The target was a CBS domain-containing protein from a Myxococcales bacterium, possibly a single domain of it: MASVRDFMQAELTILSPSEDVLGAMREMIDAKISGAPVVDDHGNLVGILTQRDCLTVAFQTSYHGERAGTVRDHMSFPVETVSPSLSLAEVLEKFLRSPYRRFPVVLENQLVGQISRRDVLRAVLEMA

The starting binder was a nanobody: QVQLQESGGGLVQPGGSLRLSCAASGDISNIIATGWYRQAPGHQRELVAVKYNKEGTNYTESVKGRFTISRDNARKMVYLQMNSLKPEDTAVYYCNAVAVLRRGHRLSLYDYWGQGTQVTVSS

Here is the predicted structure of the unmutated complex.
């Protein structure tokens, strides 16, 4: 049975909760990604910083003169996740019930990958 | 940094059993998964079984019910018990360990591989 581990993205851009959010925004732009998992010093997933979060930061700093702050100040949490051992059928069902385009893949609170709707669709086509 | 060495392969008749062993050495602190892959002549390497640290285990469909992966963390050993062997199980079997690497803004997985051990099932 195919599992999330088989099809997930295992090379990711990650952010620290304590880093400057403008610097993190630059990392996301350079990496051409719309969202990045936020990982503490122990590898635990603590949040996600999204493109929408970054737009809010830009509005606040440009039009209200506020300090940008840290990734923790702006990240989304809690984050819905999946296990690397979850079956393809189970993660497909989870996407159908969810508005999210991707899930971080977590083992024992440690981030190990990310799976998107596109990854699941690719896996279905490869199995057909 | 992690080295894997397989043993236990050999020649066996259909219906027979073998137990493969994999000894790990080095720093295994970053290892999140251990497993077995196999490669038959003319085929790509394929997953046989994988065991995640806490509880997760996955098997390729063709070996479910016949093969069992297990691990002895104290001895840094991974095992594959292969029962009811068939000629289509003939392959070189590789031990695999997967590490999580984090550096700066990058997270990636790295695969360690053993040298392989031949399993041949023939009448």
């Amino acid at each position: 049975m195919a599992s999330v581990r088989d099809f997930m993205q295992a090379e990711l851009t990650i952010l620290s909760p304590s880093e400057d959010v403008l610097g993190a925004m630059r990392e996301m732009i350079d990496a051409k990604i719309s969202g990045a998992p936020v990982v503490d010093d122990h590898g635990n997933l603590v949040g996600i910083l999204t493109q929408r979060d970054c737009l809010t930061v830009a509005f606040q700093t440009s039009y209200h003169g506020e300090r940008a702050g840290t990734v923790r100040d702006h990240m989304s949490f809690p984050v819905e996740t999946v296990s690397p051992s979850l079956s393809l059928a189970e993660v497909l069902e989870k996407f159908l019930r969810s508005p999210y385009r991707r899930f971080p893949v977590v083992l024992e609170n440690q981030l190990v990958g990310q799976i998107s709707r596109r990854d699941v669709l690719r896996a279905v086509l490869e199995m057909a | 940094q992690v080295q894997l060495q397989e043993s236990g392969g050999g020649l066996v008749q259909p219906g027979g059993s073998l137990r493969l062993s994999c000894a790990a050495s080095g720093d295994i602190s970053n290892i999140i998964a251990t497993g077995w892959y196999r490669q038959a002549p003319g085929h790509q390497r394929e997953l046989v079984a994988v065991k995640y640290n806490k509880e997760g285990t996955n098997y390729t469909e063709s070996v479910k019910g016949r093969f069992t992966i297990s691990r002895d963390n104290a001895r840094k050993m991974v095992y594959l018990q292969m029962n009811s062997l068939k000629p289509e199980d003939t392959a070189v079997y590789y031990c695999n360990a997967v590490a999580v690497l984090r550096r700066g803004h990058r997270l990636s997985l790295y695969d360690y591989w053993g040298q392989g051990t031949q399993v041949t099932v023939s009448s």

Residues are numbered sequentially along each chain, not by an antibody scheme. The binder's CDR3 ran beside a target strand, with H105, L107 and L109 making backbone hydrogen bonds to target I14, L12 and A10. Binder L107 also lay against a hydrophobic patch of target L12, I14, L111 and V112. Binder I32 and Y52 met the target's own L107, while binder R106 and D111 formed salt bridges with target E11 and R5. All structures and outcomes here were computed predictions, and none was measured at the bench.

The first mutant, H105K in CDR3, ranked worse than the starting design. Lysine kept the backbone bond to target I14 and replaced a hydrogen bond to target E19 with salt bridges to E19 and E27. Binder R102 lost target G43, but the new charge pairs looked favorable, so the contacts did not readily explain the result.

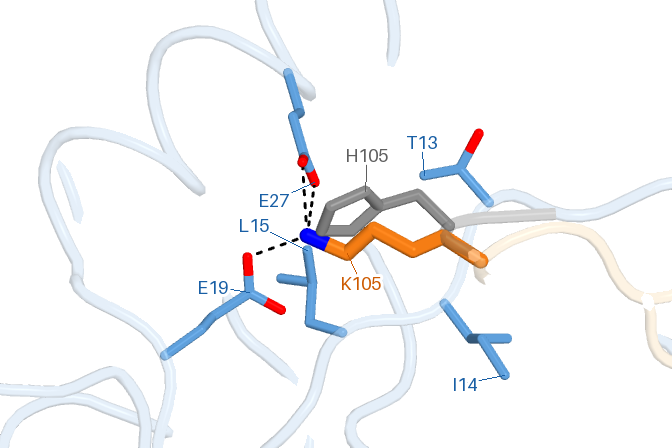
H105K is shown near target I14, E19 and E27, with the old side chain gray, the new one orange and target residues blue. Each close-up shows one of several predicted models, with close polar atoms joined by dashes; the text goes by what most predictions agree on, which may be fewer bonds.

K54G, in CDR2, came out ahead in the prediction and became the best design so far. Glycine gave up the lysine's backbone hydrogen bond and most of its contact with target E108. However, binder E55 gained a hydrogen bond to target S85, and binder R102 to the backbone of target H42. Removing the side chain may have let CDR2 settle more comfortably.

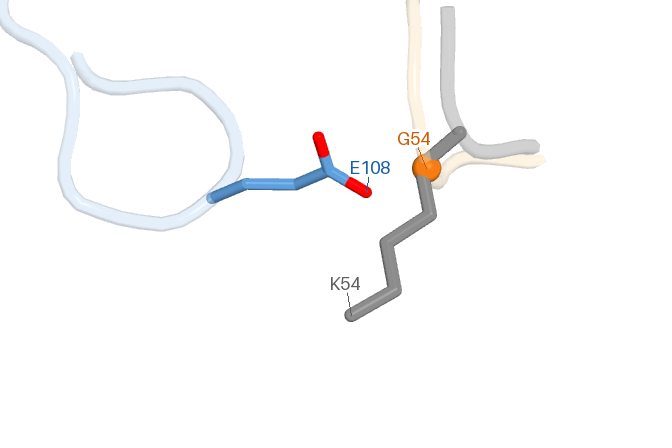
K54G is shown beside target E108.

With V100S/L107R/L109H, all in CDR3, predicted affinity was far lower. The binder could not be placed reliably, leaving no new contacts to read. The leucines had covered nonpolar target residues including A10, I14 and V112, where charged or polar replacements would plausibly be costly, though no single edit could be blamed.

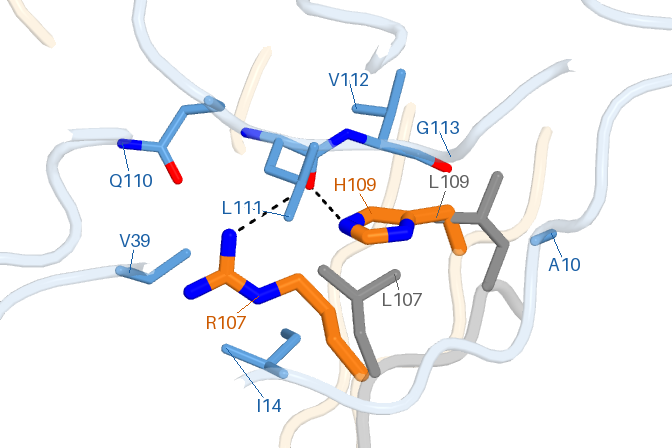
L107R and L109H are shown among target A10, I14, L111 and V112.

Y52H/S108R was predicted to diminish binding. In CDR2, Y52 had spanned target R5, P84, S85 and L107, whereas the smaller histidine reached only target L107 and E108, and binder E55 lost its hold too. CDR3 position 108 touched target E11 with either side chain, so the lost tyrosine surface seemed the likelier cause.

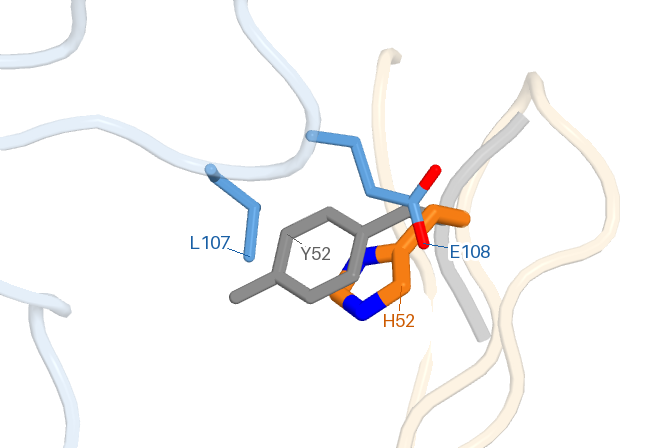
Y52H is shown near target L107 and E108, with the old binder laid onto the new pose.

The CDR2 edit E55D fell behind in the prediction. Glutamate had hydrogen-bonded to target S85 and rested against target L107, while aspartate made no lasting contact. With the charge unchanged, the shorter reach probably mattered.

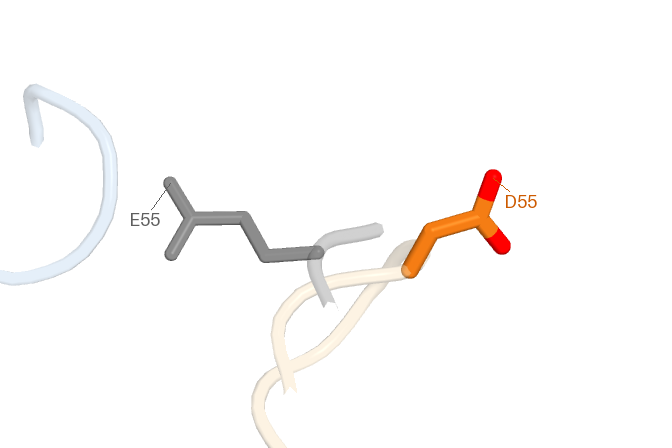
E55D is shown with the old binder laid onto the new pose and no target residue close enough to draw.

I32F/Y52R/L107I, with an edit in each CDR, ranked far worse, and no dependable binding mode emerged. Binder I32 had touched target V112, Y52 the surface around target P84, and L107 the hydrophobic patch. Added bulk, a new charge or altered branching could each have spoiled the fit.

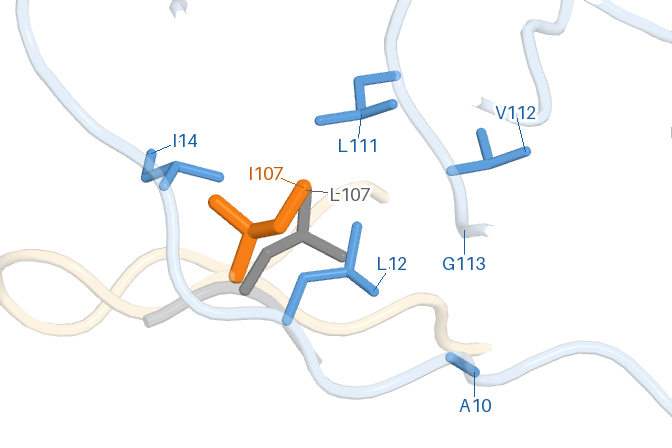
L107I is shown with target L12, I14, L111 and V112.

On its own, L107W in CDR3 was predicted to be strongly deleterious. Leucine had combined a backbone bond to target L12 with a fit against the hydrophobic patch, but tryptophan yielded no trustworthy complex. Hydrophobicity alone was apparently insufficient, and the large ring may have been incompatible with the strand pairing.

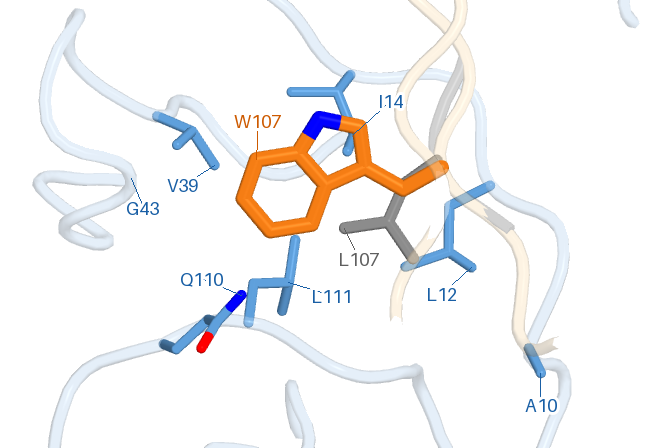
L107W is shown among target L12, I14, V39 and L111.

R106T, in CDR3, was predicted to be neutral and was not kept. In the best design so far, the arginine no longer bridged to target E11 and only grazed L12 and I14. Threonine was similarly peripheral, suggesting there was little to lose.

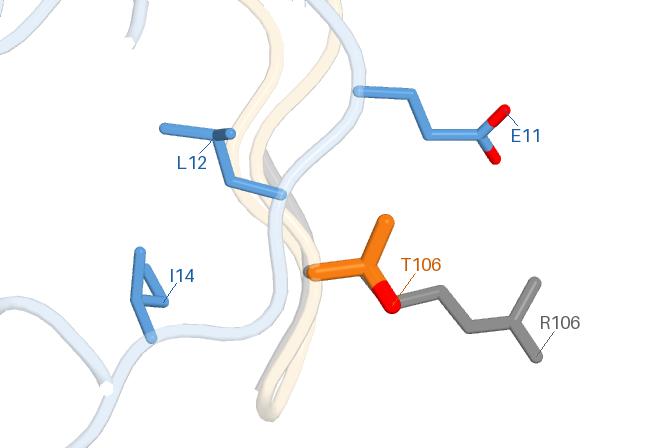
R106T is shown beside target E11, L12 and I14.

Predicted affinity was lower for I32L in CDR1. Leucine retained target V112 and added target L107, while binder R102 lost its bond to target H42. That bond had also vanished in the neutral R106T mutant, so the contacts offered no clear explanation.

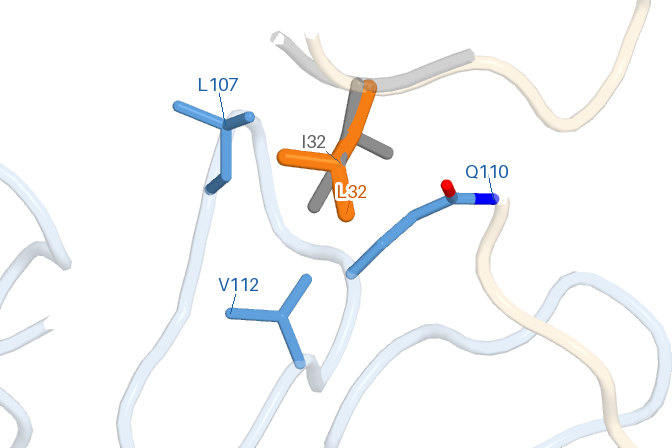
I32L is shown near target L107, Q110 and V112.

N58Y/S108Y came out behind in the prediction. CDR2 position 58 merely brushed the target's N-terminus, at S3 before and M1 afterward, and CDR3 position 108 stayed against target E11. The rings seemed to add bulk without finding useful new surface.

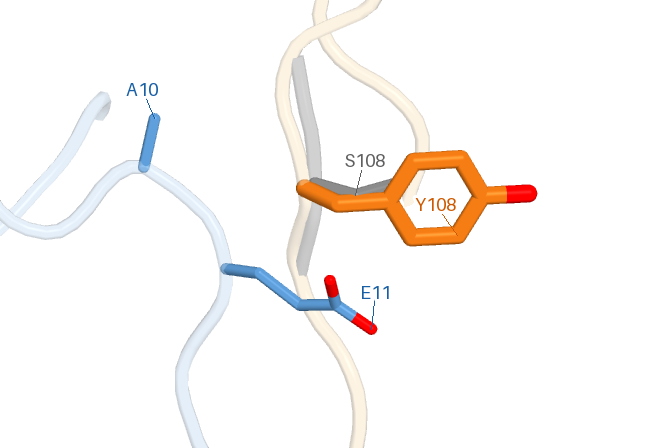
S108Y is shown with target A10 and E11.

I32R was predicted to diminish binding sharply. Arginine lost the CDR1 contact with target V112 and only skimmed target L107 and Q110. Binder Y52 also came away from target R5, P84 and S85, and new hydrogen bonds elsewhere did not compensate. A long, charged side chain probably suited this nonpolar spot poorly.

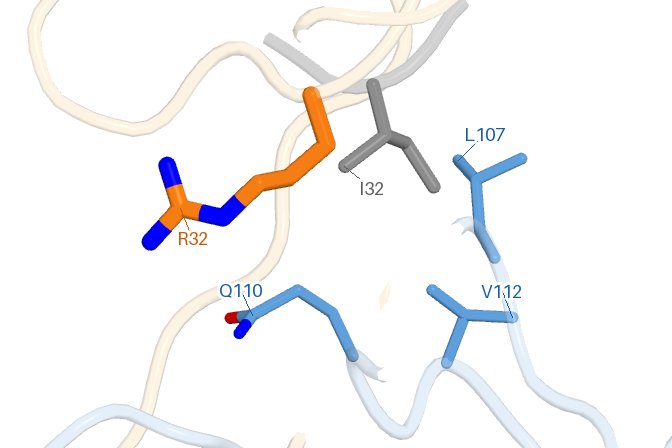
I32R is shown beside target L107, Q110 and V112.

G54H/D111E ranked worse. In CDR3, glutamate preserved the salt bridge to target R5, and in CDR2, histidine restored a backbone bond to target E108. Meanwhile binder I32 lost target V112, and binder Y52 traded target R5 and P84 for E108. CDR2 may have shifted unfavorably, although the edits were not separated.

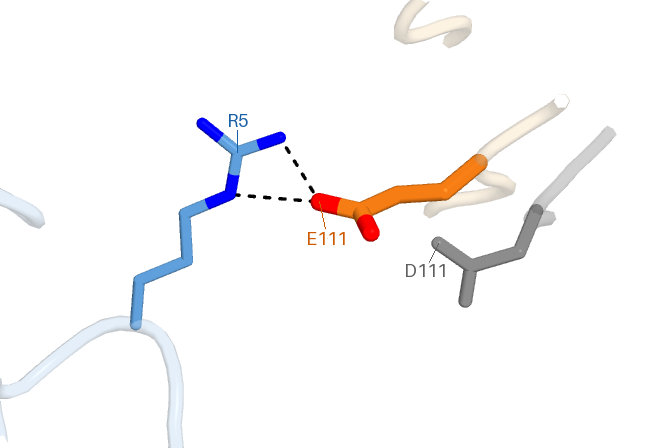
D111E is shown with target R5.

The CDR3 pair R102E/L109E came out far behind in the prediction, with no credible placement of the binder. R102 had contacted target I14, H42 and G43, and L109 had lain against target R5, A10 and V112. Carboxylates near these partly nonpolar surfaces may have been too costly to strip of water.

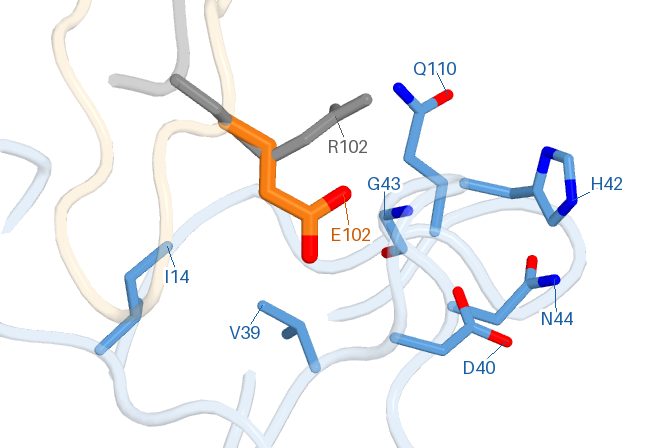
R102E is shown near target I14, H42 and G43, with the mutant laid onto the earlier design's pose.

For L107F/D111P, also in CDR3, predicted affinity was much lower, and the binding geometry was left uncertain. Phenylalanine put a ring where leucine had fitted the hydrophobic patch. Proline removed the charge that paired with target R5 and constrained the backbone. Either might have been enough.

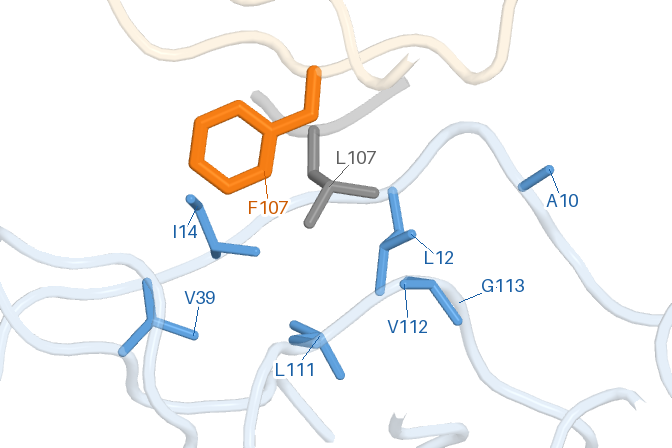
L107F is shown among target L12, I14, L111 and V112, with the mutant laid onto the earlier design's pose.

R102I/H105K was predicted to boost binding, and both CDR3 edits joined K54G in the best design so far. Lysine again formed salt bridges with target E19 and E27, while isoleucine lacked the arginine's bond to target H42 and lightly touched I14, G43 and Q110. Binder N58 replaced E55 at target S85. H105K alone had ranked worse in the starting design, so the gain presumably depended on R102I or on the combined context, perhaps through less crowding of positive charge in the loop.

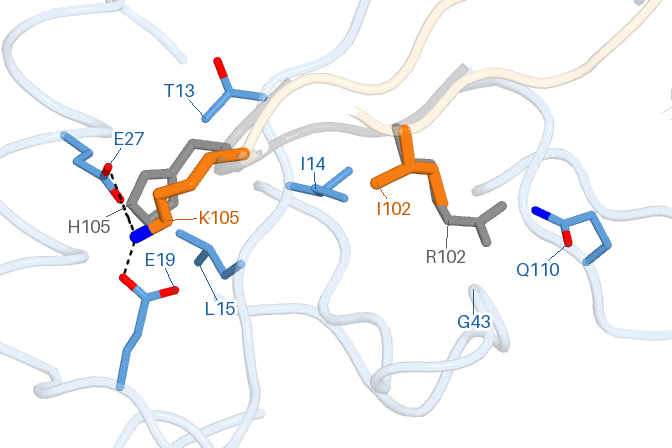
H105K and R102I are shown with target I14, E19, E27 and G43.

G54H/I102W ranked far worse than this new design. Tryptophan in CDR3 made fuller contact with target I14 and reached V39, and histidine in CDR2 hydrogen-bonded to target E108. However, binder E55 now sat close to that same glutamate, and binder K105 fitted less closely against target E27. Repulsion between like charges may have outweighed the added contacts.

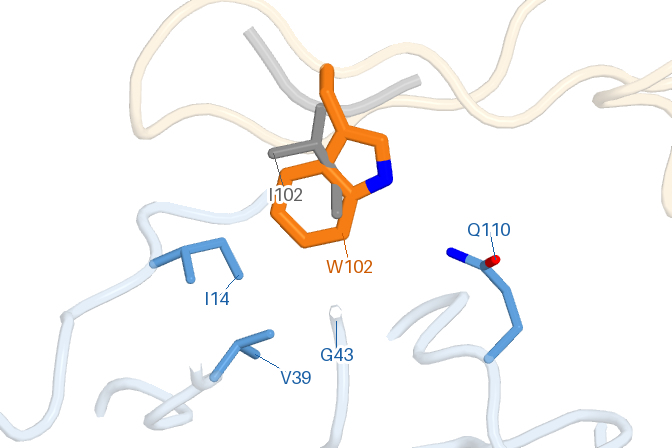
I102W is shown near target I14, V39, G43 and Q110.

I31V/T57P/R106T was predicted to be beneficial, and all its edits were carried forward. Positions 31 in CDR1 and 57 in CDR2 had no persistent target contact before or after. In CDR3, threonine stayed against target E11 without the salt bridge that arginine had by then regained. Binder E55 recovered target S85 and L107 as N58 withdrew, and binder I102 settled against target I14. Since R106T alone had earlier been neutral, an indirect effect on loop shape was plausible but unproven.

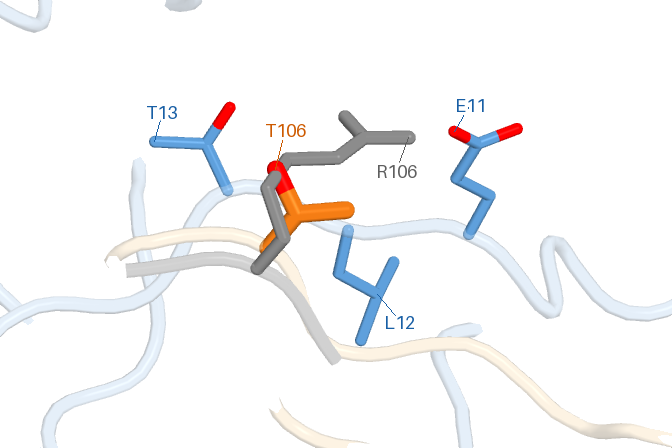
R106T is shown beside target E11, L12 and T13.

G56P ranked about level with the best design so far and was not adopted. Neither residue engaged the target steadily, and this point in CDR2 apparently tolerated a stiffer backbone.

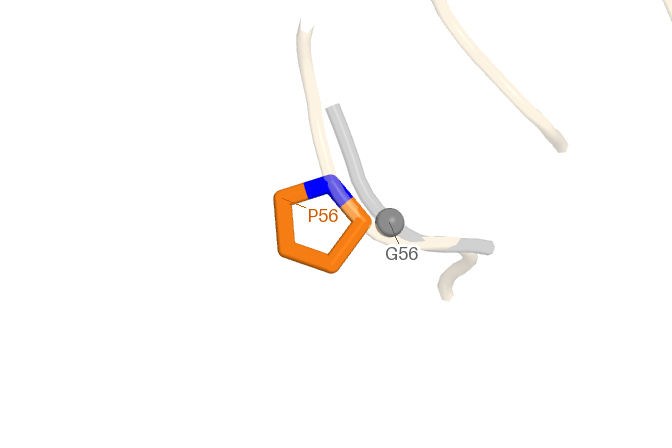
G56P is shown with no target residue near enough to draw.

The best design overall was I31V/K54G/T57P/R102I/H105K/R106T, which ranked far better than the start and had a confidently predicted interface: QVQLQESGGGLVQPGGSLRLSCAASGDISNVIATGWYRQAPGHQRELVAVKYNGEGPNYTESVKGRFTISRDNARKMVYLQMNSLKPEDTAVYYCNAVAVLIRGKTLSLYDYWGQGTQVTVSS

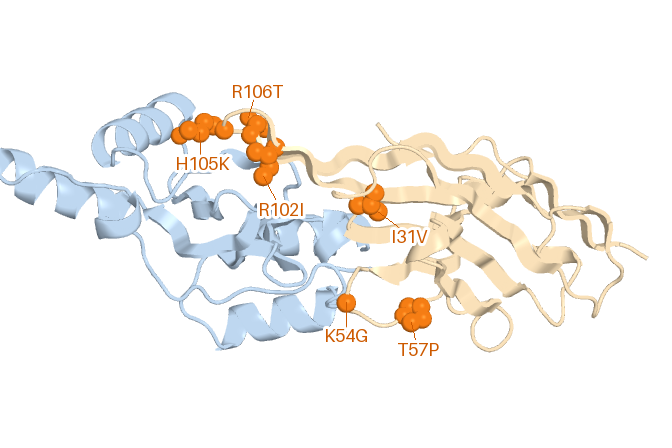
The whole final complex is shown with the target pale blue, the binder pale orange and side chains that differ from the start as orange spheres.

Against this target, the predictions favored a CDR3 whose positions 105, 107 and 109 paired through the backbone with target I14, L12 and A10, with leucines at 107 and 109 covering the adjoining nonpolar surface. They also favored binder I32 against target V112, the broad ring of binder Y52 near target P84, and a glutamate at binder 55 long enough to reach target S85, with glycine preceding it. Binder D111 complemented target R5, and binder K105, favored in company with I102, complemented target E19 and E27. Binder positions 56 and 106 were more forgiving.

The predictions argued against tryptophan at binder 107, arginine or even leucine at 32, and a shorter acid at 55. Other replacements of the CDR3 leucines, loss of Y52 and histidine at 54 also appeared only in mutants that ranked worse, though always alongside other edits. Extra hydrogen bonds or salt bridges did not by themselves ensure higher predicted affinity.